The target is a bacterial VWA domain-containing protein.

Target sequence: MLFDDPKIYTAARDAKLGITSLSPTLDQLRVSISEHYSISVLHIVYDRIDIGPHAERPRLNIIVDTAADFDVLHKDQFTPKRNVQDTIRRRFAKLVRQNLADYDTDNVHIVFDDFSAEAMGHAAQQFRDAHSDGVVQAFRDANVWTVTGIGMHSIVFYLRDSDISANDKNGRSQSLIKLCFDLAQAYDEFGYFTLSTFPIAFDSKQRFDTEYKGSWFYYFR

Starting minibinder sequence: MSSYLDQLRRKQRAYRPVIRRAIRELPDLAEETRARLRAVGTTDPNDPELRQVVRDFIEIVQVELGIHDTDEMIVLVALELLQQ

A model of the two together, with the target as the first chain:
Amino acid sequence: MLFDDPKIYTAARDAKLGITSLSPTLDQLRVSISEHYSISVLHIVYDRIDIGPHAERPRLNIIVDTAADFDVLHKDQFTPKRNVQDTIRRRFAKLVRQNLADYDTDNVHIVFDDFSAEAMGHAAQQFRDAHSDGVVQAFRDANVWTVTGIGMHSIVFYLRDSDISANDKNGRSQSLIKLCFDLAQAYDEFGYFTLSTFPIAFDSKQRFDTEYKGSWFYYFR
Amino acid sequence: MSSYLDQLRRKQRAYRPVIRRAIRELPDLAEETRARLRAVGTTDPNDPELRQVVRDFIEIVQVELGIHDTDEMIVLVALELLQQ
């Protein structure tokens, strides 16, 4: 499930807060997966694929709490473990039969989501939307040009490459990280960010203009 | 400090071969997606309709090739490569 699906994000968030509950069959599956792989499954969404050659195929989105939980289920950054998908499919079919539940279990597509990545992305975007101009103003004397980013990843731009080195040496970059982290915490309702792992980088307008043609499209592609 | 920026660039670079593989292995889908992108009638990469067309493409890639990632950066990489 992709980053920008607000229905899935809201459903997982409400489940993590204890506001909503799963059907008995999906809750049994959630517990079964969590115990078998020693991970925290927060929520399961059953739906059908909307478009493409697999339209109407049933789908389970297994939403886990952390990146570490997600990594357990994947061969690499991009590839789910096929044996995990097969095991979940079999366990789902068994529970549906046992409970006489009203789910189509035929050739169910199994996907996984990392809720922490989604939550951090939301929090970082809210932080940048609300506070980027204030951070630029507070660090104008350090030659901060802009603060931008994509998803959970924030990037502070100084004017020149030499500003990166200077502000690292004089401690201003550490102060800036601390400020951004403190401000971002207001939007990090589950506490996924830590100061040491806060996803923030430094670059320069000089490099943006010369290497990326002054274009955010080229910068992030 | 530069370590995190290097990490982001490695991640960005890792998306490119994955999306190129998807385009190569699903040429009919890639053609259909390109037609839909042209039909939106804007080049603004932040346009929600453009981004939705790319998300639809990525969703099908996940099903067909078993490729999965939740990072928004993959949407922008895919948008760029589909418009070539």

All structures and effects on binding described here are computed predictions, not measurements.

## Trial 1: E80D

Binder E80, in helix 4, lies against target R221 and forms a salt bridge with it. The interaction made by the E80D variant is predicted to gain strength over the starting design. This variant becomes the template, the best design so far, on which further changes are made.

D80 keeps the salt bridge and also touches target F217. Aspartate carries the same charge on a side chain one carbon shorter, which probably fits more neatly beside the arginine and the aromatic ring.

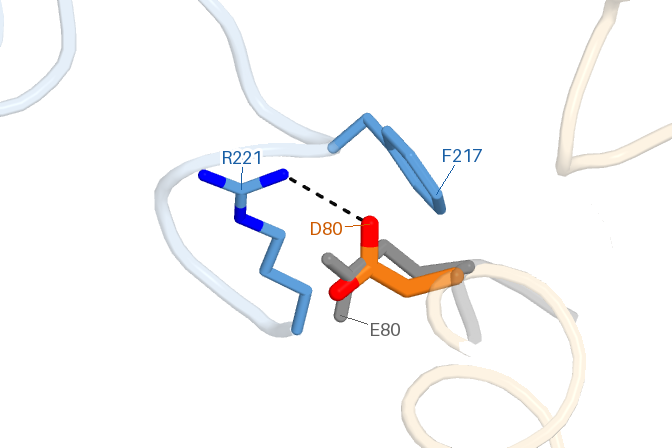
E80D, with the old side chain in gray, the new one in orange, and target F217 and R221 in blue. Only one of the repeated predictions is pictured each time, with dashes for its possible hydrogen bonds; the text counts only contacts that most of the models share.

## Trial 2: V75Y

Binder V75, also in helix 4, has no consistent contact with the target. The computed binding call for V75Y is a loss, and the template keeps valine.

The tyrosine reaches target M1 and F3. Elsewhere, binder M1 meets target R207, while binder M73 leaves target I150. Making room for the large ring may shift helix 4, at a cost that the added contacts do not repay.

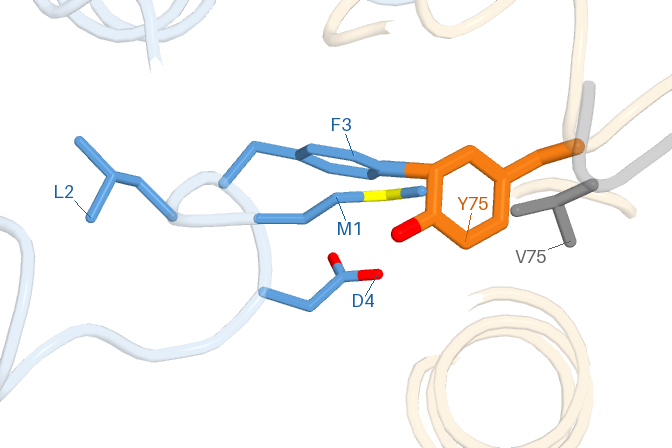
V75Y, shown with target M1, L2, F3 and D4.

## Trial 3: Q12K

Binder Q12, in helix 1, hydrogen-bonds to the backbone of target Y219, F220 and R221 and rests against R221. With Q12K, the predicted affinity of the binder for the target falls, so the change is dropped.

Lysine retains only the bond to the R221 backbone. Binder H68 gains a hydrogen bond to target D113, but binder R9 loses its packing against target Y212 and Y219 and its bond to the Y219 backbone. A glutamine amide both donates and accepts hydrogen bonds, whereas lysine only donates, and so probably holds this stretch of the target less well.

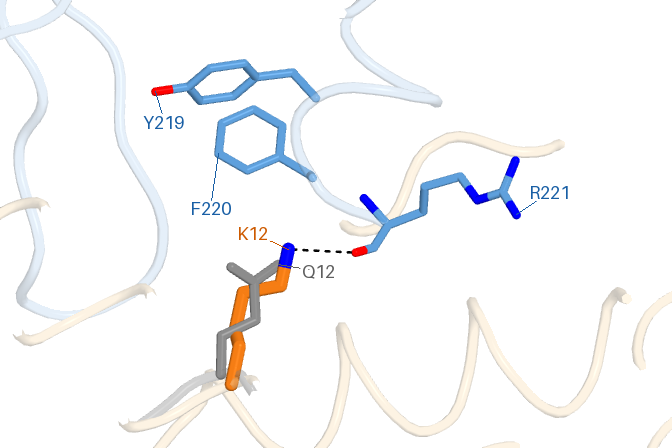
Q12K, shown with target Y219, F220 and R221.

## Trial 4: A14V

Binder A14, in helix 1, sits against F78 in a target loop. Relative to the template, A14V is predicted to make the design a far poorer binder, and alanine stays.

Valine still touches F78, and binder T70 now meets target F70. However, binder Q12 loses its bond to the target F220 backbone, and binder H68 loses contact with target V111. A likely reading is that the branched side chain is too bulky here and displaces other parts of the interface. Valine also suits a helix less well than alanine does.

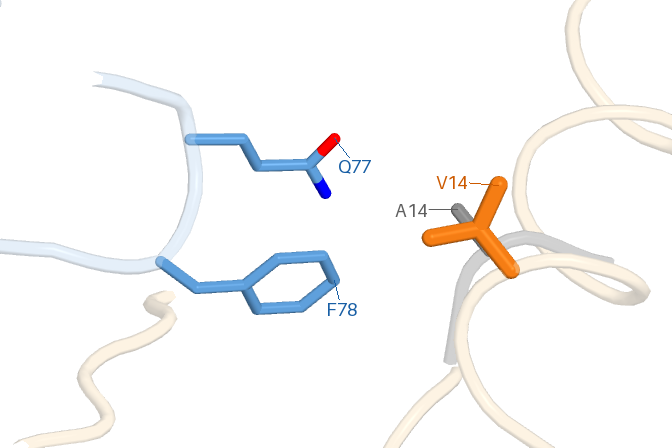
A14V, shown with target Q77 and F78.

## Trial 5: L76M

Binder L76, in helix 4, makes a nonpolar contact with target I150. Once L76M is in the sequence, affinity is expected to be about unchanged, and the template keeps leucine.

Methionine lies against target F217 and F220 instead of I150. One hydrophobic contact appears to be traded for another of similar worth.

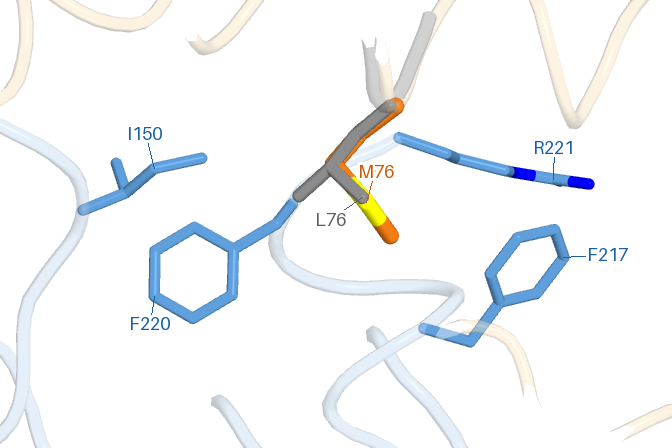
L76M, shown with target I150, F217, F220 and R221.

## Trial 6: L8M

Binder L8, in helix 1, rests on H153 and I155 in a target strand. When binding is modelled for the L8M variant, the result is near parity with the template, and the change is not carried forward.

Methionine touches the same residues. Binder K11 gains a contact with target Q77, while binder H68 loses one with target V111. The strand surface seems to accept either of these similarly sized nonpolar side chains.

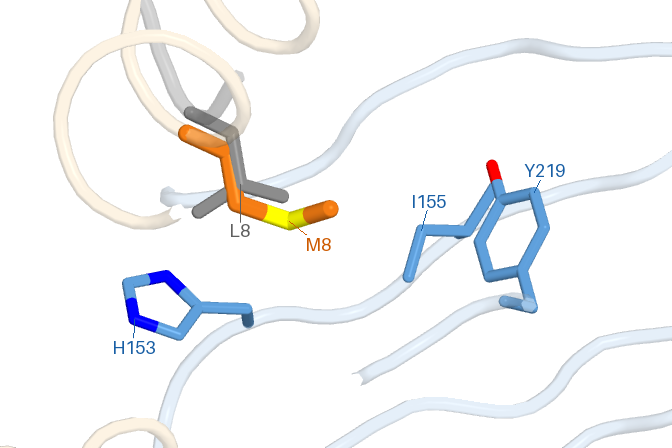
L8M, shown with target H153, I155 and Y219.

## Trial 7: L79R

Binder L79, in helix 4, lies against target F217. The modelled interaction of the L79R variant loses strength against the template, so leucine remains.

Arginine only grazes F217 and finds no new partner. The loss probably comes from giving up hydrophobic cover on the ring in exchange for a charged group that prefers water.

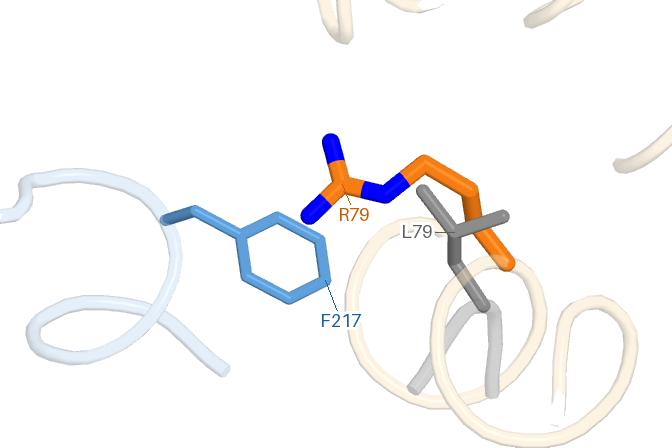
L79R, shown with target F217.

## Trial 8: Q12Y

An aromatic side chain replaces binder Q12, whose amide bonds to the target backbone from Y219 to R221. The predicted effect of Q12Y on binding is a loss, and the template is unchanged.

Tyrosine leans on target F220 and R221 but makes none of those hydrogen bonds. Binder M73 also moves from target I150 to F220. Packing by a ring apparently cannot replace the polar bonds to exposed backbone.

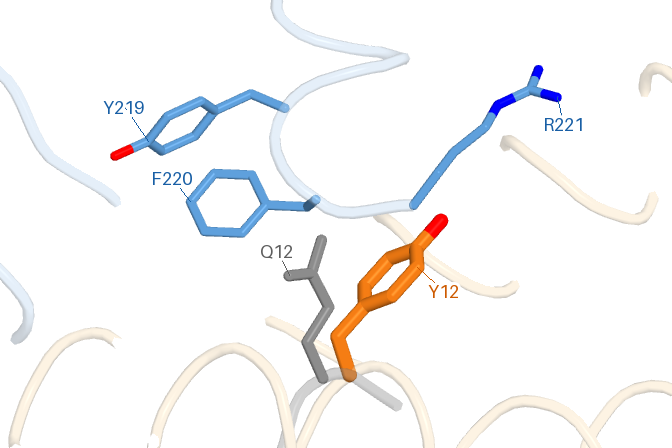
Q12Y, shown with target Y219, F220 and R221.

## Trial 9: Q12M

This change puts a flexible nonpolar side chain in place of binder Q12, the hydrogen-bonding partner of target Y219, F220 and R221. With Q12M, the computed affinity falls, and glutamine stays.

Methionine touches only F220 and forms no backbone bonds. New contacts arise between binder I58 and target L2, and between binder T70 and target F70. Since methionine is close to glutamine in size, the result suggests that the amide itself is what matters.

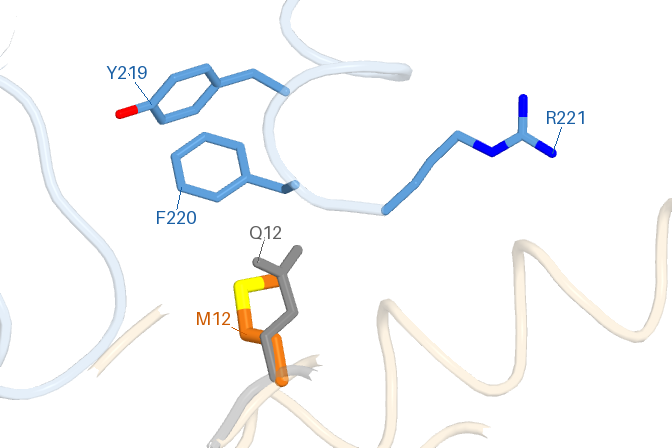
Q12M, shown with target Y219, F220 and R221.

## Trial 10: Q12V

Here a short, branched residue replaces binder Q12, which reaches across to the backbone of target Y219 to R221. Relative to the template, Q12V is expected to give a much poorer binder, and it is set aside.

Valine makes only glancing contact with target F220 and R221, while binder T70 picks up target F70. Valine supplies neither the hydrogen bonds nor the packing that longer replacements offer, which may explain why the loss is so large.

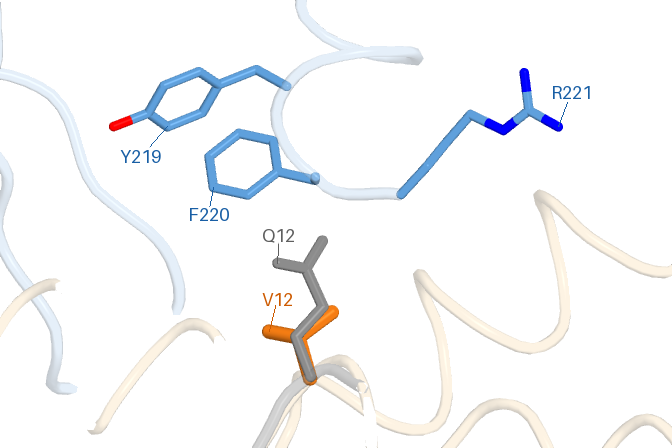
Q12V, shown with target Y219, F220 and R221.

## Trial 11: Q12R

Arginine, a long and charged hydrogen-bond donor, takes the place of binder Q12 beside the backbone of target Y219 to R221. Once Q12R is in the sequence, affinity is predicted to be lower, so the template keeps glutamine.

R12 bonds to the Y219 backbone and rests against F220, but the other backbone bonds are gone. As with lysine, binder R9 loses its packing against target Y212 and Y219 and its bond to the Y219 backbone. Both long cations seem to do only part of the amide's work while unsettling a neighbor.

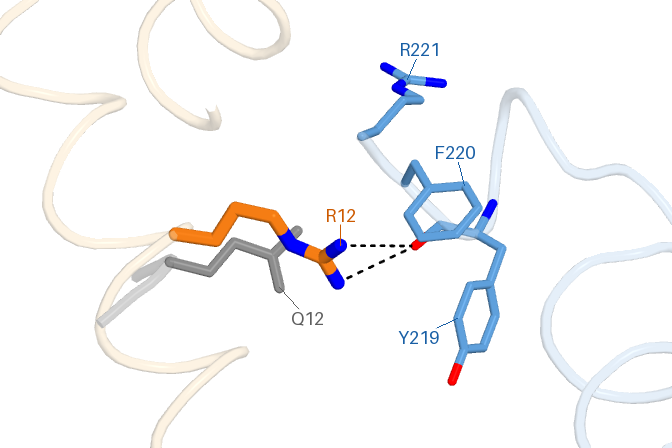
Q12R, shown with target Y219, F220 and R221.

## Trial 12: I67R

Binder I67, in the loop between helices 3 and 4, presses against target F78. When binding is computed for the I67R variant, the result is a large loss relative to the template, and isoleucine is retained.

Arginine merely brushes target F78, T79 and P80, and binder R9 loses its hydrogen bond to target Y212. I67 is one of the binder residues that surround F78, and a charged replacement probably breaks up that largely hydrophobic enclosure.

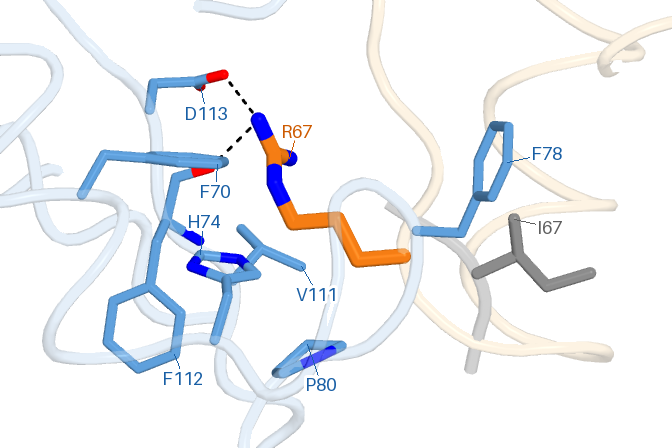
I67R, shown with target F78 and nearby residues including F70, P80 and F112.

## Trial 13: D80K

Binder D80 touches target F217 and R221 and forms a salt bridge with the arginine. The interaction made by the D80K variant is predicted to lose strength against the template, so aspartate stays.

Lysine still lies against R221, but the salt bridge and the F217 contact are lost. Positive charge now sits close to positive charge, and this switch from attraction to repulsion is the likely cause.

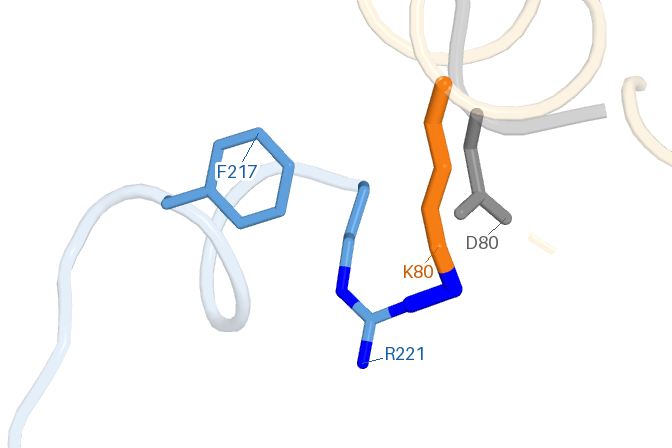
D80K, shown with target F217 and R221.

## Trial 14: A14P

Proline replaces binder A14, the small helix 1 residue against target F78. The computed binding call for A14P is a large loss, and the change is discarded.

P14 still touches F78, and binder T43, T70 and E72 gain contacts with target F217, F70 and F3, respectively. Within helix 1, however, R9 loses its packing against target Y212 and Y219, and Q12 loses its bond to the target F220 backbone. Proline lacks the backbone NH that a helix relies on, so it probably distorts the segment carrying these residues.

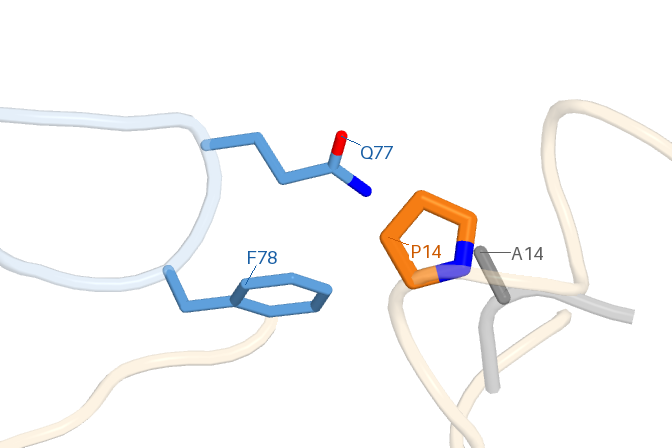
A14P, shown with target Q77 and F78.

## Trial 15: Y4E

Binder Y4, near the start of helix 1, hydrogen-bonds to target H153 and lies across target P199, I200 and A201. With Y4E, the predicted affinity rises, and this variant becomes the template.

Glutamate keeps the contacts with I200 and A201 but not those with H153 and P199. Elsewhere, binder E59 meets target I51, binder T70 meets target M1, and binder H68 bonds to target D113 while leaving target P80. The local contacts do not explain the gain, though removing the ring may let the binder settle better as a whole.

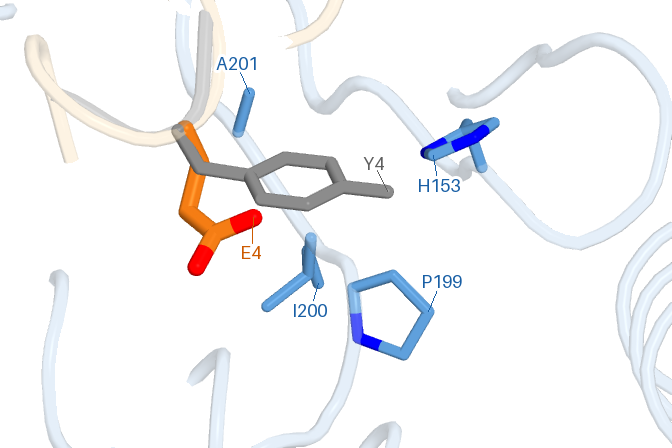
Y4E, shown with target H153, P199, I200 and A201.

## What the target asks of a binder

The best design overall carries Y4E/E80D. It is predicted to bind far better than the starting design, and its interface is modelled with confidence.

Final sequence: MSSELDQLRRKQRAYRPVIRRAIRELPDLAEETRARLRAVGTTDPNDPELRQVVRDFIEIVQVELGIHDTDEMIVLVALDLLQQ

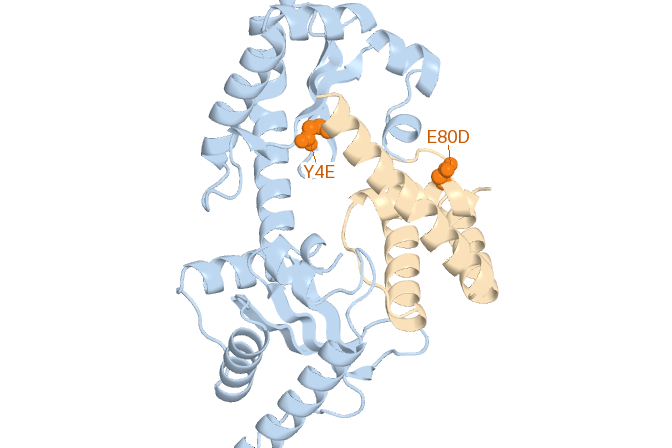
The final complex, with the target in pale blue, the binder in pale orange, and the Y4E/E80D side chains as orange spheres.

At the end of the target chain, the predictions favor closely matched polar partners. Binder position 12 does best with glutamine bonded to the backbone of target Y219 to R221; lysine, arginine, tyrosine, methionine and especially valine fare worse. Binder position 80 favors an acid beside target R221, with aspartate ahead of glutamate.

Around the target's aromatic rings, the predictions favor nonpolar side chains of fitting size: binder A14 and I67 against target F78, and binder L79 against target F217. Binder positions 8 and 76 accept leucine or methionine about equally, and position 4 favors glutamate over tyrosine, for reasons that remain unclear. Binder helix 3 adds salt bridges from R55 to target D4 and from E59 to target R59, although no trial tests their worth.

The predictions argue against valine or proline at binder position 14, arginine at 67 or 79, a positive charge at 80, and a bulky tyrosine at 75. Several of these changes add contacts and still lower the predicted affinity, so the favored design is one that keeps target F78 enclosed and preserves the polar bonds to the end of the target chain.